The target is a nucleotidyltransferase from Cyanophyceae, or possibly one domain of it.

Target sequence: MAKTIAQLTPAERLQFDPTRNLGQSLAPQRWESAWSRLPELKKLLQDEFGATRVVVFGSLAAKETFTCWSDIDLAVWGIVPERFYAAVAVLNDQSPDIKVDLVDAERCRSLVLRQVIEDEGVEL

Starting minibinder sequence: SEKEKEKEKEKKLEKLMKKMRKSVKEYLKKKPNLTPEEREEYKAKLILENIKGASKIFGLSHADILKALQNGDEEKSNIKIKFFDEFVELVQ

The predicted pose of the binder on its target:
Amino acid sequence: MAKTIAQLTPAERLQFDPTRNLGQSLAPQRWESAWSRLPELKKLLQDEFGATRVVVFGSLAAKETFTCWSDIDLAVWGIVPERFYAAVAVLNDQSPDIKVDLVDAERCRSLVLRQVIEDEGVEL
Amino acid sequence: SEKEKEKEKEKKLEKLMKKMRKSVKEYLKKKPNLTPEEREEYKAKLILENIKGASKIFGLSHADILKALQNGDEEKSNIKIKFFDEFVELVQ
């Protein structure tokens, strides 16, 4: 059952805030935990969903920006569109303590986002 | 102090916004002579430069800045770079 914004606690509302990382303390142990699970997430994308390329970007790729609120940002190629949401669900089941934000790089129409992935990204 | 750090951050943001507005004005002068593809490339370049500047000011990744610029939460707009609002006008 989806909650409305009025039904969210302050902590829940903060999770939907894209600026939630402003002023937050760095989380280097959380960063290491997130990095350590990337090989497993890549293997799931490749083996179960046919991914041909996986790139990590965002704060996980820029350690000095990684906080207790940071997501695992991944861009993926090679997943058929009909399977994409299933891939999102499987990754988040495998990473319950750190949200996975998966981008379908083949369907991404944003020139800016593509360039951010290229500039920040680390090939897995 | 925390108050001095906040004033410095706000001053850097105002300087970045002034620089970005100047770049938008330069784009508007060139726009009639650009193809649609050149316009999109120019706009992307402007947005990327804004993201880089804001990333340094706020200590956030480029991806996080991009997400913040796309979310129009007006309660936090005084710390947001107004480039996106002027960019919307550019596409009109």

Every structure and binding outcome here is an in silico prediction, with nothing measured in the laboratory.

## Mutant 1: E40D and K67I

The starting design is the first incumbent, the best binder so far. This mutant shortens its E40, which grazes target L111, and puts isoleucine in place of K67, which forms salt bridges with target D73 and D101.

The pair is expected to reduce affinity sharply, and both mutations are dropped. No reliable binding pose emerges. Taking a positive charge away from the target's aspartates is the likelier cause, although E40D may contribute.

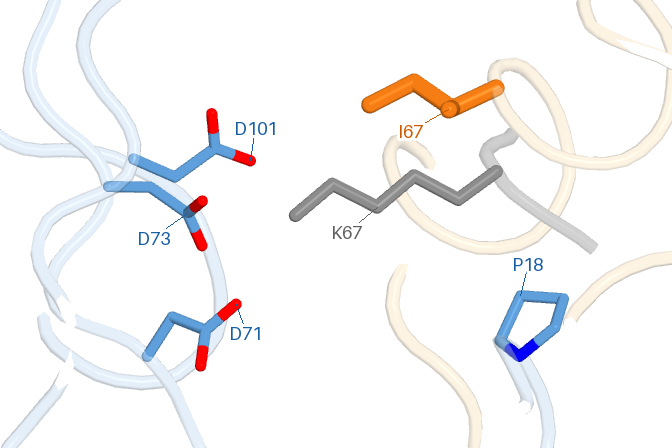
K67I, overlaid on the incumbent's pose near target D71, D73 and D101, with the old side chain gray, the new one orange and target residues blue. Dashes in these pictures mark polar contacts in a single prediction; some don't hold up in repeat predictions, and the text doesn't count them.

## Mutant 2: M17Q and H62P

Binder M17, in helix 1, has no lasting contact with the target. H62, at the start of helix 3, lies against target V116 and E120 and hydrogen-bonds to E120 through its backbone.

Together the mutations are expected to enhance affinity, so this mutant becomes the incumbent. Q17 stays out of contact, and P62 only brushes V116 and E120. The binder repositions, gaining a salt bridge from E6 to target R20 while losing contacts with target N21 and between L48 and target V112. Proline often suits the first turn of a helix and may steady this one, but neither mutation is tested alone.

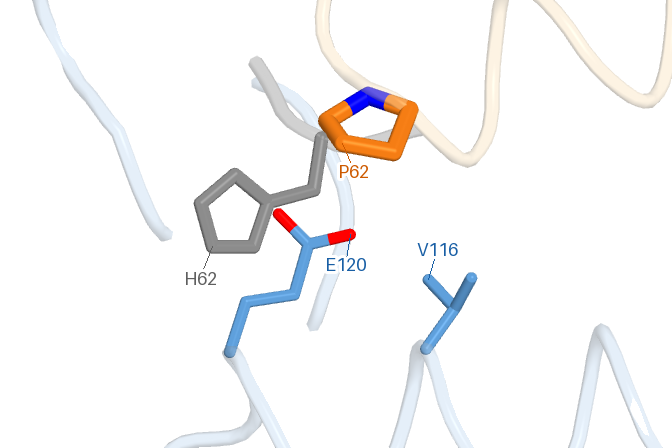
H62P beside target V116 and E120.

## Mutant 3: E10Q

This mutation removes the charge from binder E10, a helix 1 residue with no persistent target partner.

Affinity is expected to fall, and the glutamate stays. Q10 finds no partner either, but the pose moves: binder L60 and D64 regain target N21, and the bridge from E6 to target R20 disappears. Any effect of the charge appears to be indirect.

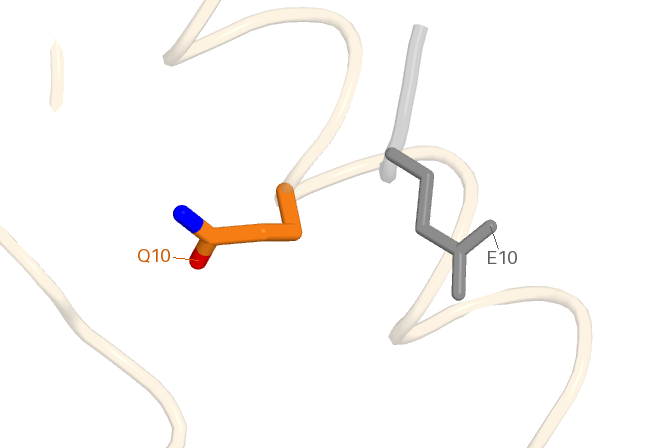
E10Q, with the old binder overlaid on the new pose and no target residue near enough to draw.

## Mutant 4: L48Q and F58W

Both positions are in the binder's helix 2, where L48 rests on target Q115 and F58 on target T19.

A large reduction in affinity is expected, and neither mutation is kept. The mutant has no dependable placement on the target. Glutamine makes a hydrophobic contact polar, while tryptophan needs more room than phenylalanine, so either could be responsible.

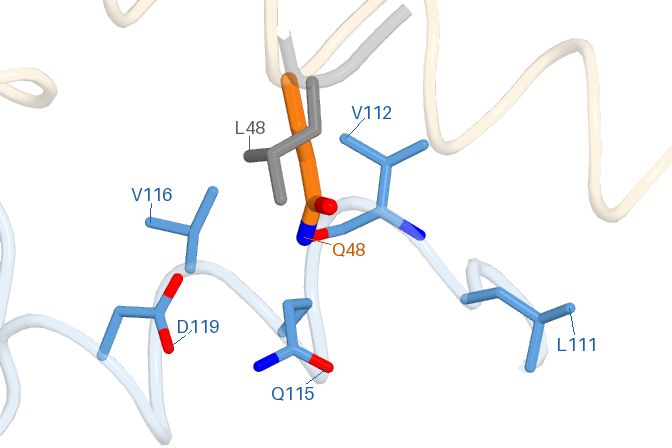
L48Q, overlaid on the incumbent's pose near target V112, Q115 and V116.

## Mutant 5: A63E

Binder A63, in helix 3, sets its methyl group against target F57.

Glutamate here is expected to reduce affinity greatly and is discarded. No credible complex is predicted. The longer side chain probably forces a negative charge into a snug, partly nonpolar site, with the acidic target residues D73 and E120 nearby.

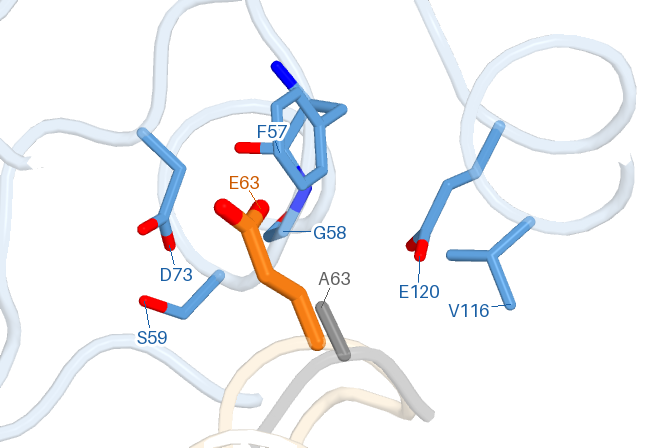
A63E, overlaid on the incumbent's pose near target F57, D73 and E120.

## Mutant 6: L66V

Further along helix 3, binder L66 makes hydrophobic contact with target V112 and L113.

Conservative as it looks, the mutation is expected to reduce affinity heavily, so leucine remains. V66 reaches the same partners, but in an altered pose, where binder Q70 gains a hydrogen bond to target S110 and K67 loses a salt bridge to target D71. The shorter side chain may keep its contacts only by displacing the helix, and valine is also a poorer helix former.

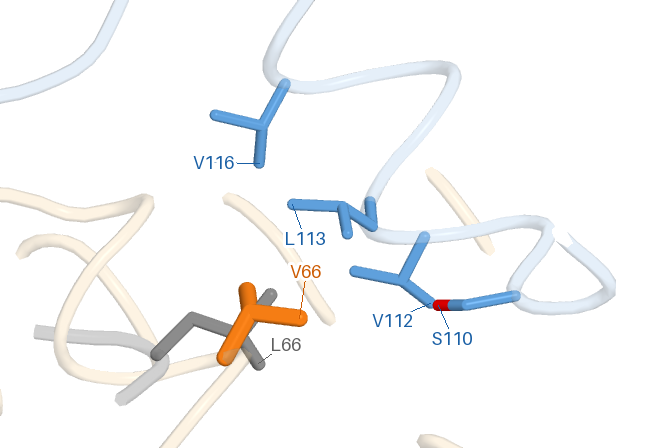
L66V beside target V112 and L113.

## Mutant 7: K76S

Binder K76 sits in a loop and makes no consistent contact with the target.

Expected affinity is essentially unchanged, and the incumbent stands. S76 is also out of contact. The bridge from binder E6 to target R20 vanishes at no evident cost, which suggests that it is dispensable and cannot by itself explain mutant 3.

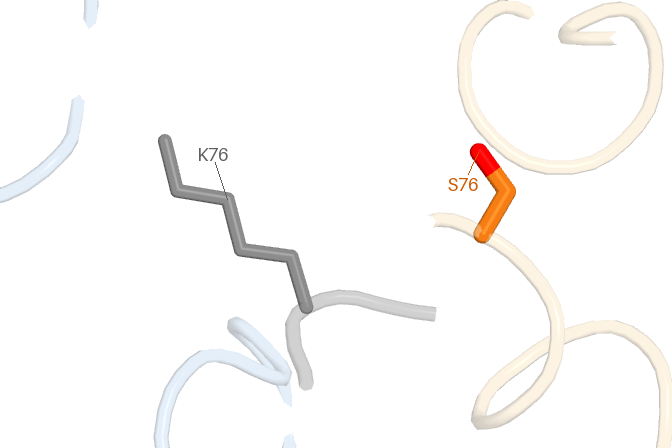
K76S, with the old binder overlaid on the new pose and no target residue within drawing range.

## Mutant 8: E6W

Here binder E6 itself, the helix 1 partner of target R20, becomes tryptophan.

This is expected to reduce affinity substantially and is not carried forward. W6 lies against target T19, and the binder moves so that L60 meets target P18. Since the salt bridge seems dispensable, the bulky ring may be doing the damage by pushing the binder into a less favorable position.

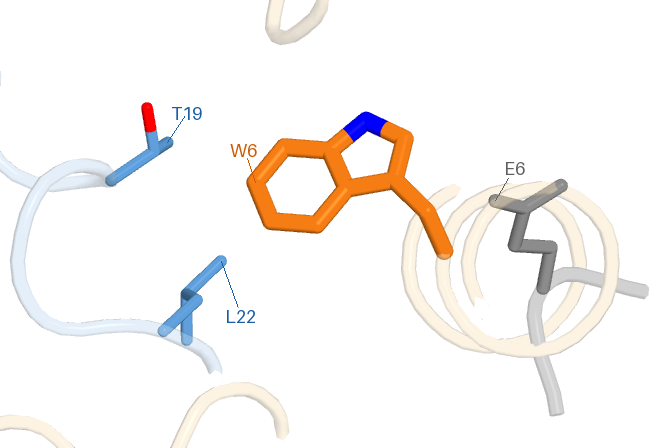
E6W near target T19 and L22, with the old binder overlaid on the new pose.

## Mutant 9: A63V and N78G

The binder's A63, against target F57, grows to valine. Loop residue N78, which leans on target P18, loses its side chain.

The combination is expected to enhance affinity, and both mutations enter the incumbent. In an adjusted pose, V63 covers target G58 as well as F57, while G78 lightly touches target W69. A little extra nonpolar bulk plausibly fills a site that cannot take glutamate. Glycine may also relax the loop, so the credit cannot be divided.

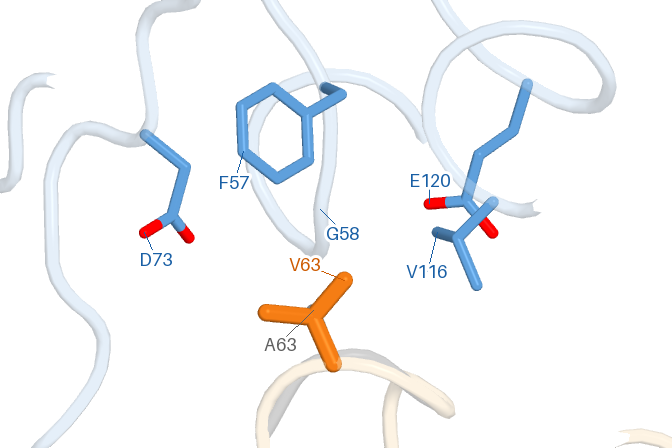
A63V beside target F57 and G58.

## Mutant 10: K52Y

Binder K52, in helix 2, forms a salt bridge with target D119.

Tyrosine is expected to enhance affinity and is adopted. Y52 hydrogen-bonds to D119 and lays its ring on target V116, and a change of pose returns binder L48 to target V112. The advantage probably comes from serving both sides of a mixed surface, with a hydroxyl for the aspartate and a ring for the valine.

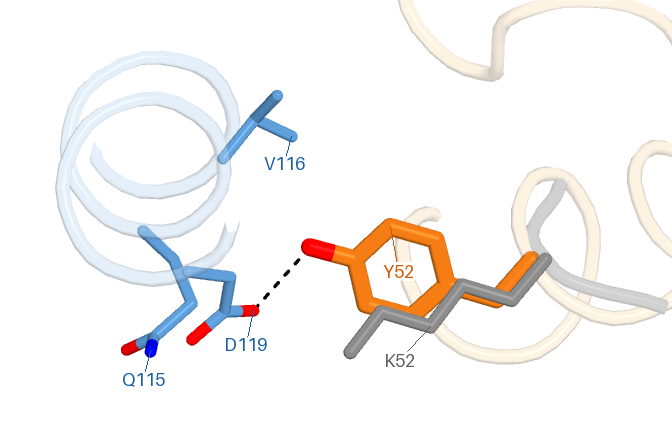
K52Y beside target Q115, V116 and D119.

## Mutant 11: Y52E and G78D

Two binder positions become acidic: Y52, which engages target V116 and D119, and G78, which skims target R20 and W69.

Affinity is expected to drop steeply, and the incumbent is retained. The mutant cannot be placed on the target with confidence. E52 would give up the ring and bring a negative charge toward D119, while D78 could restrict the loop. Their separate effects are unknown.

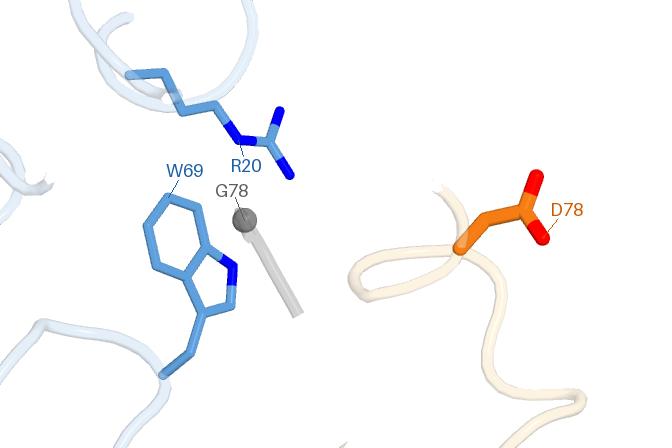
G78D, overlaid on the incumbent's pose near target R20 and W69.

## Mutant 12: E6D

In the current pose, binder E6 has only a glancing contact with target L22. The mutation shortens it by one methylene group.

Enhanced affinity is expected, making this the new incumbent. D6 lies near target D17, and binder K80 now approaches target R20. Both pairings bring like charges together, so the contacts do not explain the gain.

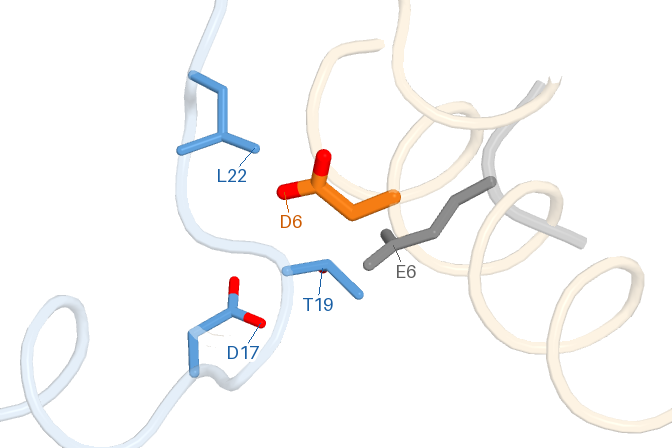
E6D near target D17, T19 and L22.

## Mutant 13: K67E and K76E

This mutant reverses two charges on the binder. K67 forms salt bridges with target D71, D73 and D101, whereas K76 just reaches target W69.

The reversals are expected to reduce affinity severely, and both lysines stay. E67 faces D73 and D101, E76 has no stable contact, and binder D64 loses its hydrogen bond to target S70 as the pose changes. Repulsion at position 67 is the natural reading, consistent with mutant 1, although neither mutant changes that lysine alone.

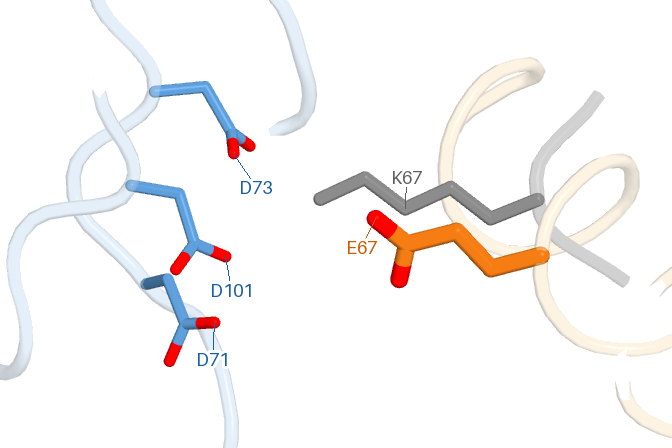
K67E facing target D71, D73 and D101.

## Mutant 14: E41Y

Binder E41, in helix 2, sits at the edge of the interface and grazes target L111.

Tyrosine is expected to reduce affinity and is set aside. Y41 makes the same marginal contact, so the ring apparently finds little surface to cover. The contacts offer no clear reason for the loss.

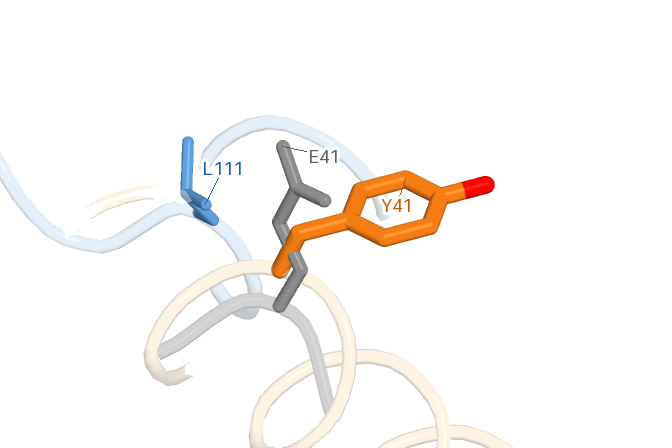
E41Y near target L111.

## Mutant 15: G78D and K80I

Both mutations fall in the binder's loop after helix 3. G78 brushes target W69, and K80 rests on target P18, close to R20.

A major reduction in affinity is expected, so neither is retained. Both new residues lose touch with the target, and the binder resettles. Its K9, E10 and I79 pick up target D17, P10 and P18, respectively, but L60 leaves target L22 and D64 leaves target S70. The new contacts seem to be poor substitutes for the original arrangement.

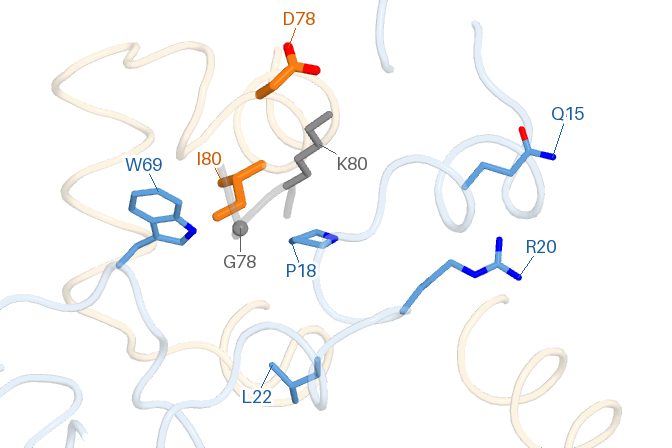
G78D and K80I near target P18, R20 and W69.

## Mutant 16: E2R and Y52N

Binder E2, near the N-terminus, has no regular target contact. Y52 lies across target V116 and D119 and hydrogen-bonds to the latter.

This pair is expected to reduce affinity markedly, leaving the incumbent in place. Neither R2 nor N52 holds a contact. Binder L60 also loses target L22, and S61 loses its hydrogen bond to the backbone of target S59. Asparagine is probably too short to do the tyrosine's job, though an effect of E2R cannot be excluded.

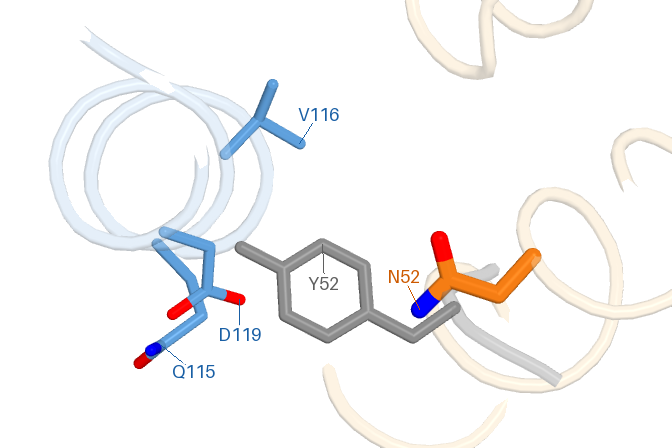
Y52N near target Q115, V116 and D119.

## Mutant 17: L48Q

This mutation from mutant 4 now appears alone, in an incumbent whose L48 sits on target V112 and Q115.

It is expected to reduce affinity greatly, and leucine is kept. Q48 scarcely reaches either partner. The binder slides, bringing I51 onto target V112 and V63 and L66 onto target L113, but I47 leaves V112, and Y52 and S61 lose their hydrogen bonds to the target. Leucine's nonpolar surface seems to hold helix 2 in register. L48Q could therefore account for mutant 4, leaving the effect of F58W unknown.

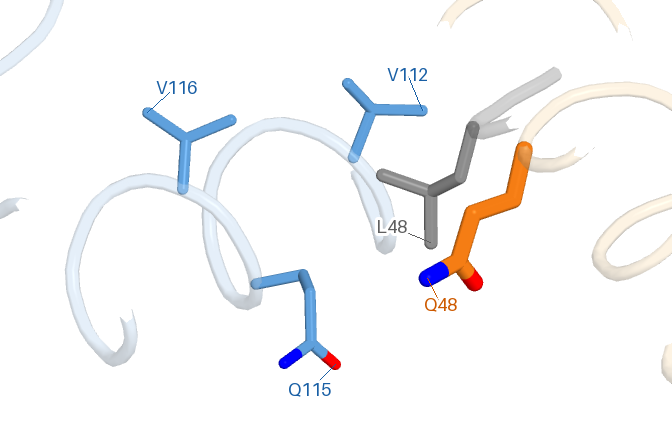
L48Q beside target V112, Q115 and V116.

## Mutant 18: K80I

Binder K80, which lies on target P18 near R20, now changes without G78D.

Again the expected reduction in affinity is large, and the lysine stays. I80 makes no lasting contact, and the pose shifts to put binder I79 against target F16. Lysine's long, flexible chain may reach the proline in a way that branched isoleucine cannot. Removing an apparent repulsion is thus no guarantee of improvement, and G78D is not needed to explain mutant 15.

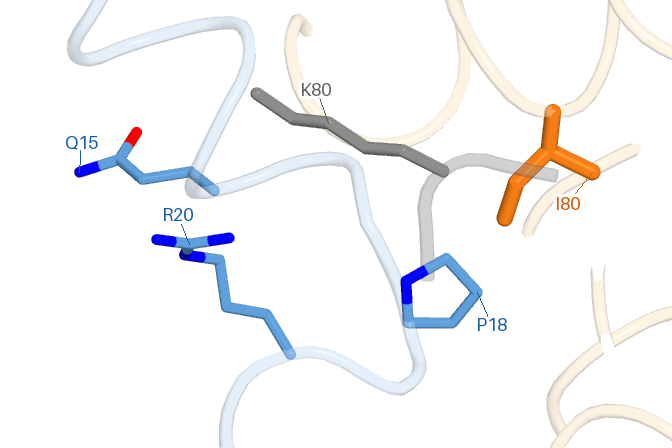
K80I near target Q15, P18 and R20.

## Mutant 19: E41V

Binder E41, in marginal contact with target L111, becomes a small hydrophobic residue.

Affinity is expected to decrease, so the glutamate remains. V41 still only skims L111, and binder K80 is no longer close to target R20. As with tyrosine, the contacts leave the loss unexplained. A charged side chain may simply suit this edge position better.

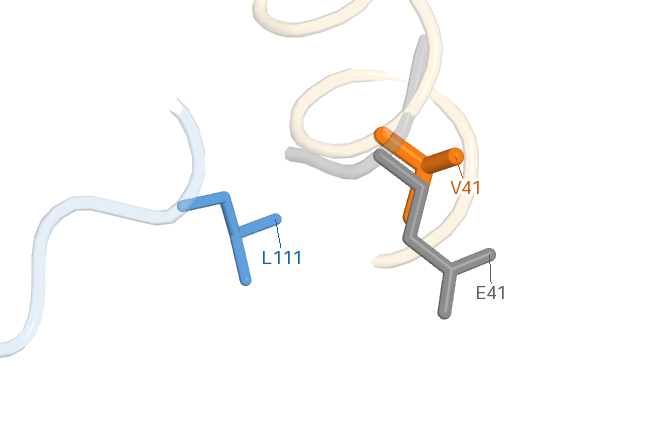
E41V near target L111.

## What the predictions favor

The best design overall is mutant 12, which carries E6D, M17Q, K52Y, H62P, A63V and N78G. Its interface is predicted with confidence, and it is expected to have much higher affinity than the starting design.

Final sequence: SEKEKDKEKEKKLEKLQKKMRKSVKEYLKKKPNLTPEEREEYKAKLILENIYGASKIFGLSPVDILKALQNGDEEKSGIKIKFFDEFVELVQ

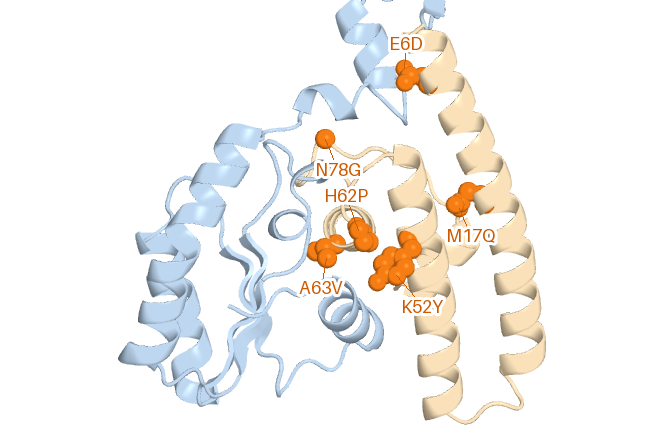
The final complex, with the target pale blue, the binder pale orange and side chains that differ from the start as orange spheres.

The predictions favor nonpolar side chains along the target helix that runs from L111 to D119. Binder A44, I47 and L48 cover target L111, V112 and Q115, with leucine clearly preferred to glutamine at 48. Position 52 does best with tyrosine, which combines a ring against target V116 with a hydrogen bond to D119. Leucine is preferred to valine at 66.

Beside target F57 and G58, binder position 63 suits a small hydrophobic residue. The target's acidic cluster of D71, D73 and D101 appears to call for a positive charge, supplied by binder K67. Binder S61 and D64 add hydrogen bonds to target S59 and S70, although neither is tested by mutation. On the stretch from target P18 to L22, binder F58 and L60 provide nonpolar cover, and K80 reaches the proline.

The changes to avoid are a negative charge at binder position 63, a polar residue at 48, a bulky ring at 6, isoleucine at 80 and, on the evidence of double mutants, loss of K67 or replacement of Y52 by glutamate or asparagine. Even at the periphery, the predictions favor keeping acidic side chains at binder positions 6, 10 and 41.